Engineer: The target is an ECF-type RNA polymerase sigma factor from Xanthomonadales: MSATHATVSVPADFTGLVDAHRGILFKVAASYGRSAEDRADLVQDITLQLWRAWPGYDRGRPFATWMYRIALNVAISQQRRERPLDAHDPLGDEHADLVGLADVDAEDRERLALVRRAMHALGALDRALLLLHLDGCGHREVGEVLGISEGNVATRLGRIKQHLRRQTGAASRSEGDPT

The starting design is a 66-residue minibinder: MNIFDEMFKRFERLLKDIPTDEKEKERLLKIFGKILEKFKKNGVKDPSDIYSVLIILSVFLWIFVN

Predicted complex (target, then binder):
């Protein structure tokens, strides 16, 4: 019996598109994975789900948008099952992401550390909003990926920015606030 | 082109649109460049570590410089 049906199990165009957009996998894993093991597991889980959803991919839609939708749904779903008991630093557990800051002045080093902590404290949906926004997605596209209205995206992004500025000391404190 | 050169160019493009002076942009590029050199020297095994740095610096630009 010919192996004709087995030859389409991993099509070359699927593999090529995922490879071309592999940064999405690593950005989502970096945003949601607590450890190197968690990040590797997440990349694997997302890849499996992309493969399962591939037959339904509408080629009239941008691949990156479709891939983000799948990737973020996997990551958010796994985040909801986790308990918030660990005070560990899930972004760069070994501080690898801040290596080499010896020549950075102390103020900037402290600000970057505060940014990292504040990002970790964001809820799963807010992390997705932030990630998509920083990746250049307009509010309409963010809403399509996350299943929320364009107005809701704008409002929540504004709140996230204000919150992060407050948590990191970026708020108007530098304006010589009179006390 | 390797991943480090690609990441540096991505950060440089992000800075192009930031409303701050060229001196501050040069300083921020120098900071990112030094971080990338440390990753290059230490041998990065997990690409998510480099993307984590890019995300952190992108947030920093969004809230401190913008």
């Amino acid at each position: 019996m010919s192996a004709t049906h087995a030859t389409v199990s991993v099509p070359a165009d699927f593999t090529g598109l995922v490879d071309a957009h592999r940064g999405i996998l690593f950005k989502v894993a970096a945003s949601y994975g607590r450890s190197a093991e968690d990040r590797a597991d997440l990349v694997q889980d997302i890849t499996l789900q992309l493969w399962r959803a591939w037959p339904g991919y509408d080629r009239g839609r941008p691949f990156a948008t479709w891939m983000y939708r799948i990737a973020l749904n996997v990551a958010i779903s796994q985040q909801r099952r986790e308990r918030p008991l660990d005070a560990h630093d899930p972004l760069g557990d070994e501080h690898a992401d801040l290596v080499g800051l010896a020549d950075v002045d102390a103020e900037d080093r402290e600000r970057l550390a505060l940014v990292r902590r504040a990002m970790h404290a964001l809820g799963a949906l807010d992390r997705a909003l932030l990630l998509l926004h920083l990746d250049g997605c307009g509010h309409r596209e963010v809403g399509e990926v996350l299943g929320i209205s364009e107005g809701n995206v704008a409002t929540r992004l504004g709140r996230i920015k204000q919150h992060l500025r407050r948590q990191t000391g970026a708020a108007s404190r530098s304006e010589g606030d009179p006390t | 082109m390797n991943i480090f050169d690609e990441m540096f160019k991505r950060f440089e493009r992000l800075l192009k649109d930031i409303p701050t002076d060229e001196k501050e942009k040069e300083r921020l590029l120098k900071i990112f460049g030094k971080i990338l050199e440390k990753f290059k020297k230490n041998g990065v095994k997990d690409p998510s570590d480099i993307y984590s740095v890019l995300i952190i610096l992108s947030v920093f630009l969004w809230i401190f410089v913008n």

Where do they meet?

Analyst: The binder's third helix lies along a largely hydrophobic target surface that includes Leu112, Val115, Met119, Leu130 and Leu164. Its second helix follows the target from Ala96 to Asp108, a stretch that is mostly loop. All structures and outcomes here come from computation, not experiment. Each candidate is compared with the reference, the best design so far.

Engineer: Is the p.Val53Lys binder a weaker or stronger partner for the target?

Analyst: Weaker, by prediction. In helix 3, Val53 rests against target Asp97. Lysine keeps that contact, reaches target Leu101 and hydrogen-bonds to the backbone of Ala96 and Asp97. The cost of partly burying a charge may outweigh those gains.

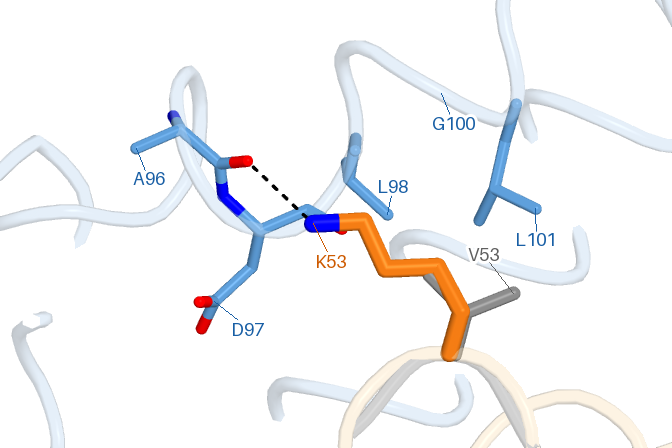
Binder p.Val53Lys near target Ala96, Asp97 and Leu101, with the old side chain gray, the new one orange and target residues blue. In every panel, a dashed line is a polar contact in that particular model; only those that persist from model to model count as bonds in the text.

Engineer: How does p.Ile31Glu stack up against the reference on binding?

Analyst: Roughly level in the prediction, so it is not kept. This helix 2 position trades packing against target Val104 and Asp108 for a hydrogen bond to the Asp105 backbone, perhaps an even exchange.

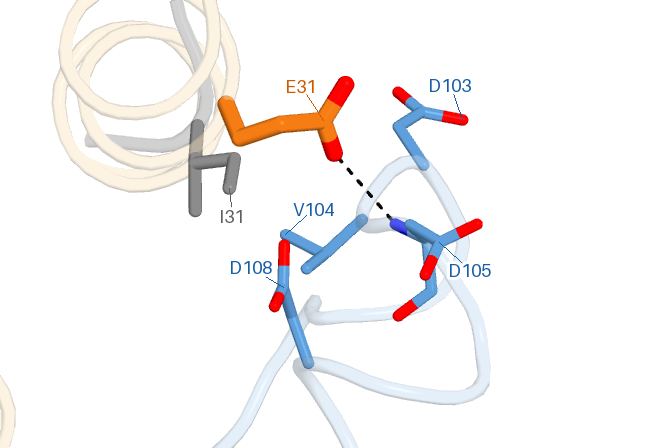
Binder p.Ile31Glu with target Val104, Asp105 and Asp108.

Engineer: How does p.Lys38Met alter the way the binder recognises the target?

Analyst: Predicted recognition is essentially unchanged. Lys38, in helix 2, lies against target Val99 and Gly100, while methionine meets Leu98 and Leu101 instead. The uncharged chain seems to relocate the loop contact without improving it.

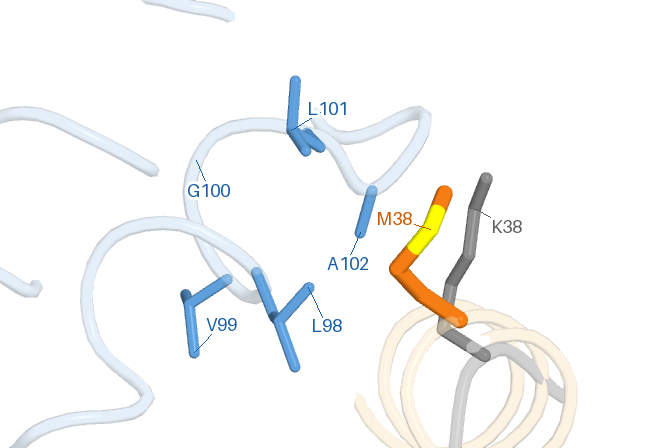
Binder p.Lys38Met with target Leu98 through Ala102.

Engineer: Does p.Phe60Gly make a weaker or stronger partner?

Analyst: Apparently neither, as modelled. Phe60 in helix 3 covers target Arg111, Leu112 and Val115, whereas glycine only grazes Val115. Binder Lys38 gains a salt bridge to target Asp103, but the contacts do not clearly explain why losing the ring is tolerated.

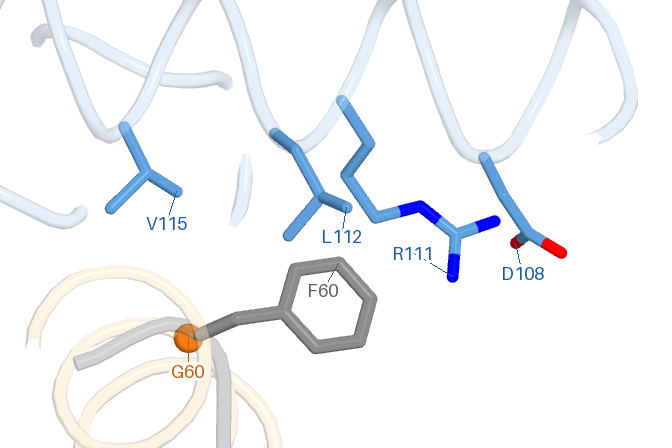
Binder p.Phe60Gly with target Arg111, Leu112 and Val115.

Engineer: Where does p.Lys38Arg stand against the reference on binding?

Analyst: Ahead of it, by prediction, and this candidate becomes the reference. Arginine keeps the contacts with target Val99 and Gly100 and adds a salt bridge to Asp103. Its long, charged side chain may suit the acidic loop in this design.

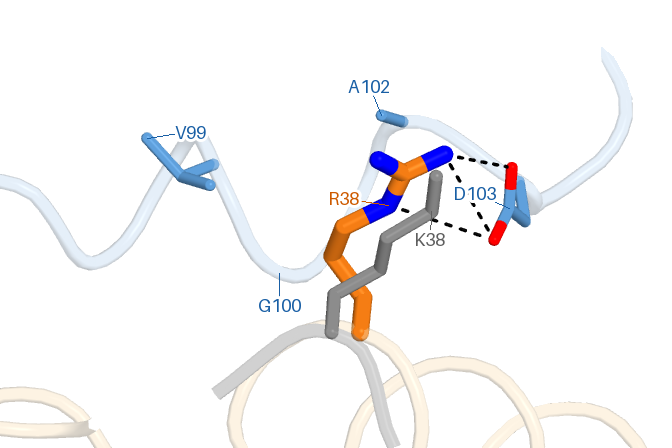
Binder p.Lys38Arg with target Val99, Gly100 and Asp103.

Engineer: What does p.Leu57Phe do to recognition?

Analyst: Predicted recognition improves, so the substitution joins Arg38 in the reference. Both side chains sit against target Leu112 from helix 3. The larger ring may cover that hydrophobic residue better, though it gains no new partner, and binder Arg10 loses a salt bridge to target Asp135.

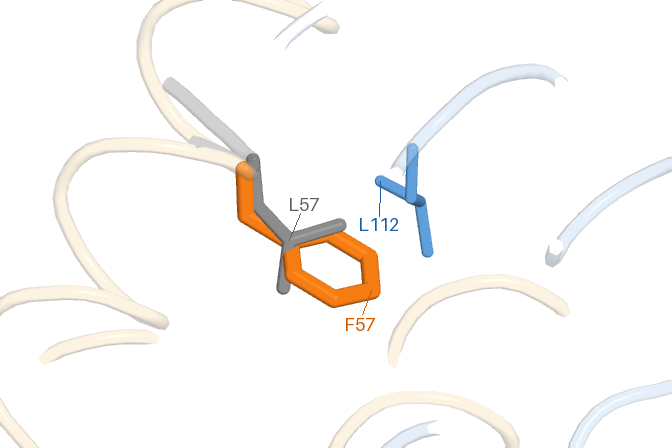
Binder p.Leu57Phe with target Leu112.

Engineer: Is the p.Phe64Leu candidate a weaker or stronger partner?

Analyst: Weaker, the prediction suggests, so Phe64 stays. Near the end of helix 3, its ring contacts target Arg111, Val115, Thr168 and Ala170. Leucine merely brushes target Arg165 and Ala170 and is probably too small for the space. New contacts elsewhere apparently fail to compensate.

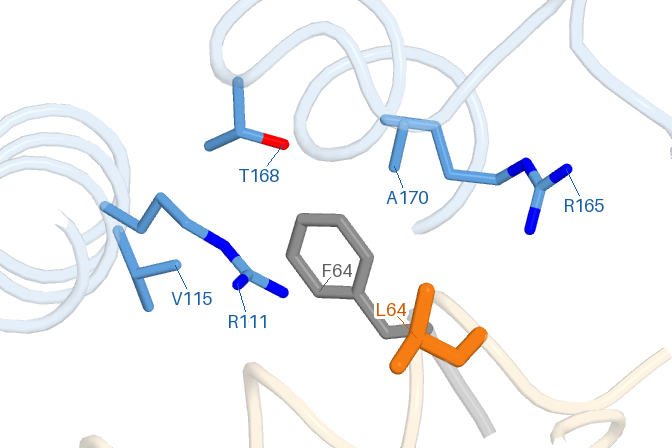
Binder p.Phe64Leu with target Arg111, Val115, Arg165, Thr168 and Ala170.

Engineer: How does p.Ile55Val compare with the reference on binding?

Analyst: About level, as computed. Valine still reaches target Lys27, Met119 and Leu131 from helix 3, so isoleucine's extra carbon looks dispensable. The reference keeps Ile55.

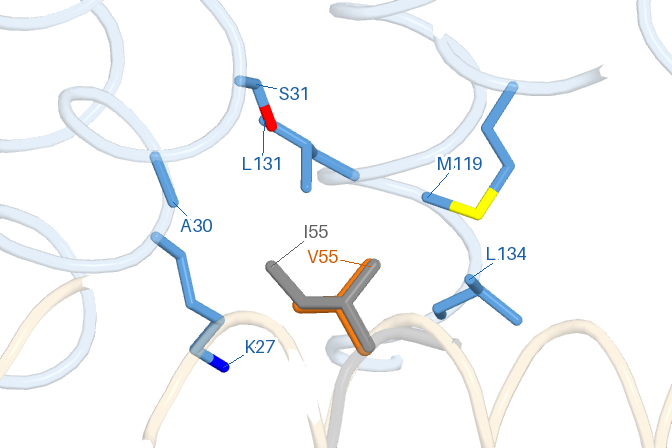
Binder p.Ile55Val with target Lys27, Met119 and Leu131.

Engineer: How does p.Ile56Lys affect recognition?

Analyst: It is predicted to stay much the same. Ile56 in helix 3 touches target Leu112, Val115, Arg116 and Met119. Lysine retains Val115 and Arg116 and forms salt bridges with target Asp93 and Asp97, while binder Ser52 loses its hydrogen bond to Asp97. The gains and losses plausibly cancel.

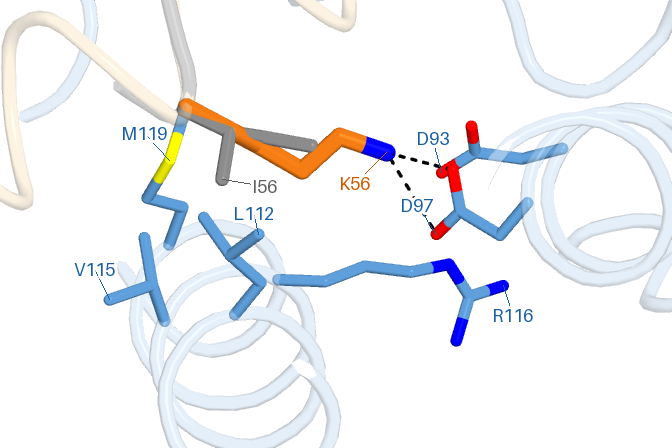
Binder p.Ile56Lys with target Asp93, Asp97, Val115 and Arg116.

Engineer: Does p.Arg38Lys give a weaker or stronger partner?

Analyst: Stronger, by prediction, and the reference now carries the original lysine alongside Phe57. Arginine's salt bridge to target Asp103 and its contacts with Val99 and Gly100 give way to lysine lying against target Leu101. The contacts do not explain the reversal. The preference here may depend on binder residue 57 or on how the target loop is modelled.

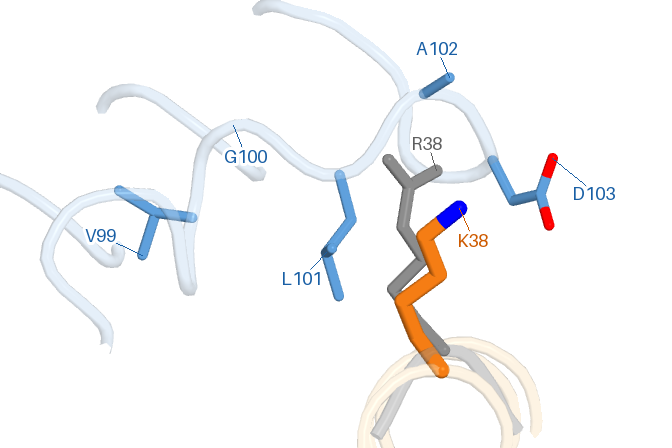
Binder p.Arg38Lys with target Val99 through Asp103.

Engineer: How does p.Asn66Ser stack up on binding?

Analyst: Roughly level with the reference, as modelled. The binder's last residue only skims target Lys161 and Thr179, and serine skims Lys161 alone, so there is probably little to lose.

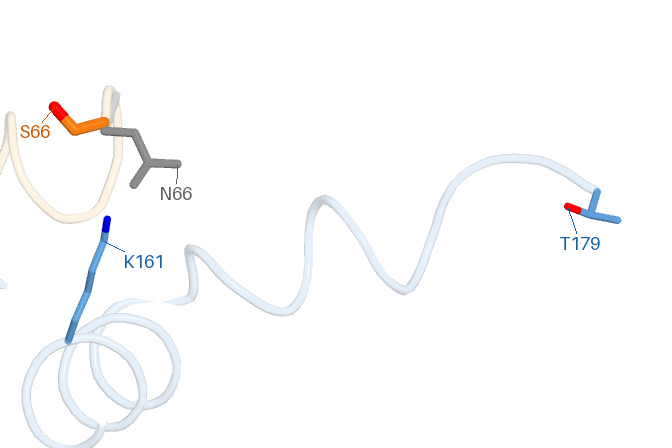
Binder p.Asn66Ser with target Lys161 and Thr179.

Engineer: How does p.Val59Ala alter recognition?

Analyst: Hardly at all, in the prediction. Val59 in helix 3 nestles among target Val115, Met119 and Leu130, and alanine keeps only Met119. Binder Ile63 picks up target Val115, but other nearby contacts disappear, leaving the tolerance largely unexplained.

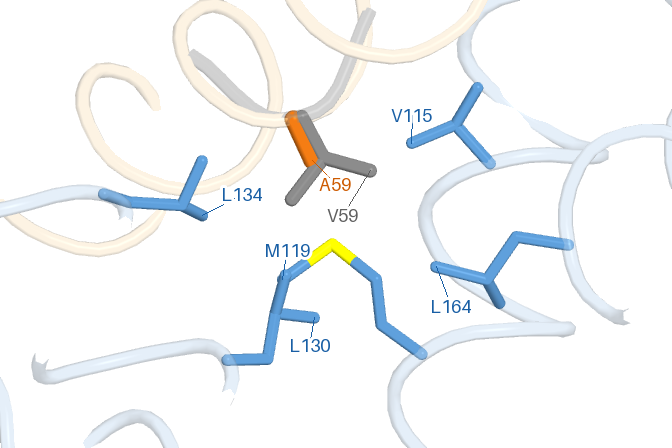
Binder p.Val59Ala with target Val115, Met119 and Leu130.

Engineer: Is p.Ser58Lys a weaker or stronger partner?

Analyst: Neither, by prediction. Both residues touch target Leu134 from helix 3, and lysine adds a hydrogen bond to its backbone. Binder Trp62 meanwhile loses contact with target Leu164, which may offset that bond.

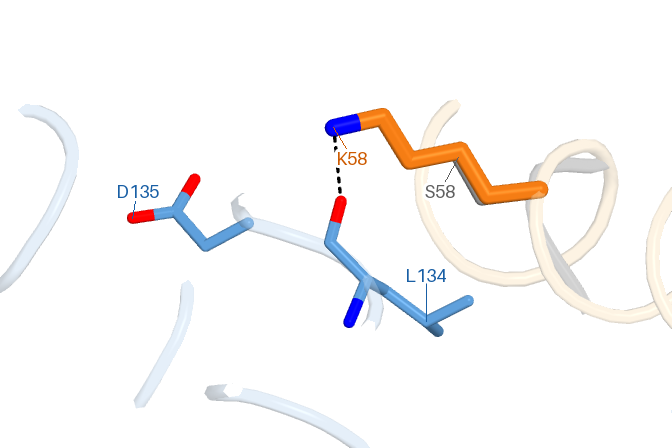
Binder p.Ser58Lys with target Leu134 and Asp135.

Engineer: How does p.Asp49Val fare against the reference?

Analyst: Predicted binding is about level. Early in helix 3, Asp49 forms a salt bridge with target Arg39 and a hydrogen bond with His95. Valine loses both but still leans on His95. Binder Asp46 takes over the bridge, possibly cushioning the loss.

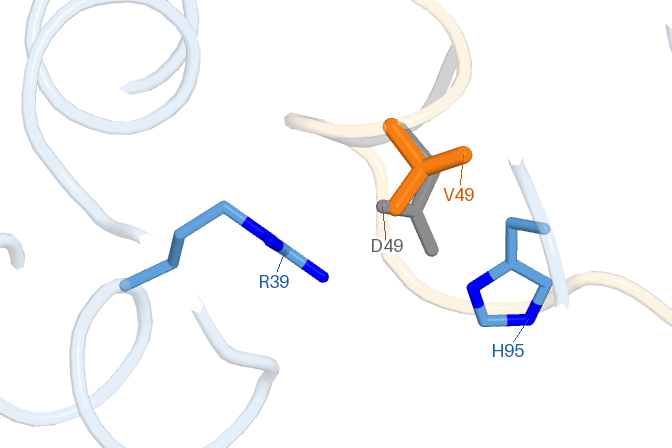
Binder p.Asp49Val with target Arg39 and His95.

Engineer: What does p.Ile56Val do to recognition?

Analyst: Computed recognition is about the same, so Ile56 stays. Valine preserves the contacts with target Val115 and Arg116 and also touches Met119. A smaller branched side chain seems sufficient at this point in helix 3.

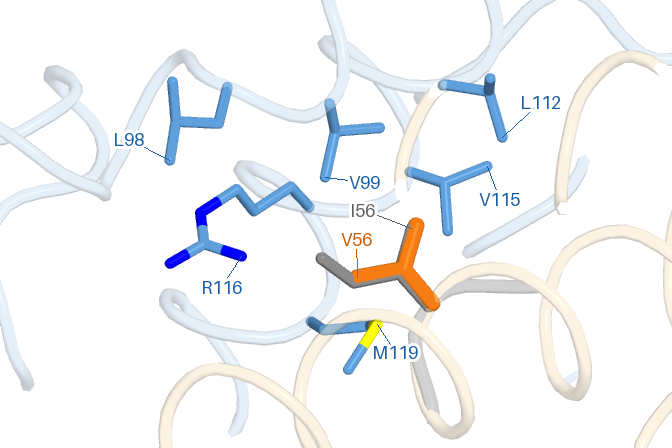
Binder p.Ile56Val with target Val115, Arg116 and Met119.

Engineer: Which design comes out best overall?

Analyst: The one carrying only p.Leu57Phe, since position 38 returns to lysine. It is predicted to be far better than the start, with a confidently modelled interface. Its sequence is: MNIFDEMFKRFERLLKDIPTDEKEKERLLKIFGKILEKFKKNGVKDPSDIYSVLIIFSVFLWIFVN

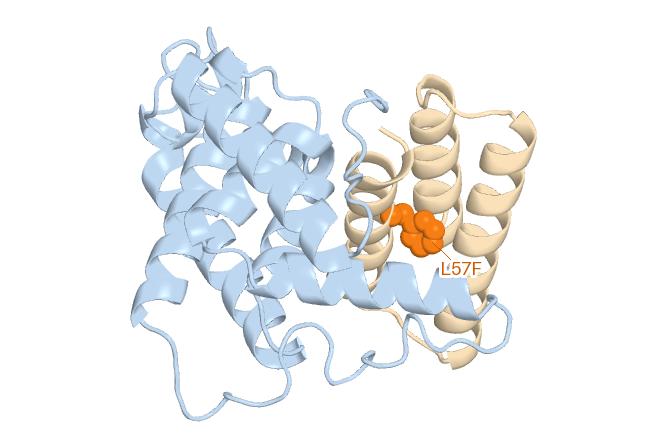
The whole final complex, with the target pale blue, the binder pale orange and the p.Leu57Phe side chain as orange spheres.

Engineer: What does this target want from a binder?

Analyst: The predictions favor a hydrophobic third helix with aromatic rings at 57, against target Leu112, and at 64, against target Arg111, Thr168 and Ala170. Phenylalanine beats leucine at both. Binder Tyr51, Trp62 and Ile63 also make broad contacts, though no substitution tests them.

Bulk is not favored everywhere: binder positions 55, 56, 59 and 60 each accept a smaller residue when changed singly. Position 38 accommodates a long side chain against the target loop, with lysine or arginine preferred according to context. Extra hydrogen bonds or salt bridges from binder positions 31, 56 and 58 bring no clear gain. The predictions argue against putting lysine in place of Val53 or shrinking Phe64 to leucine.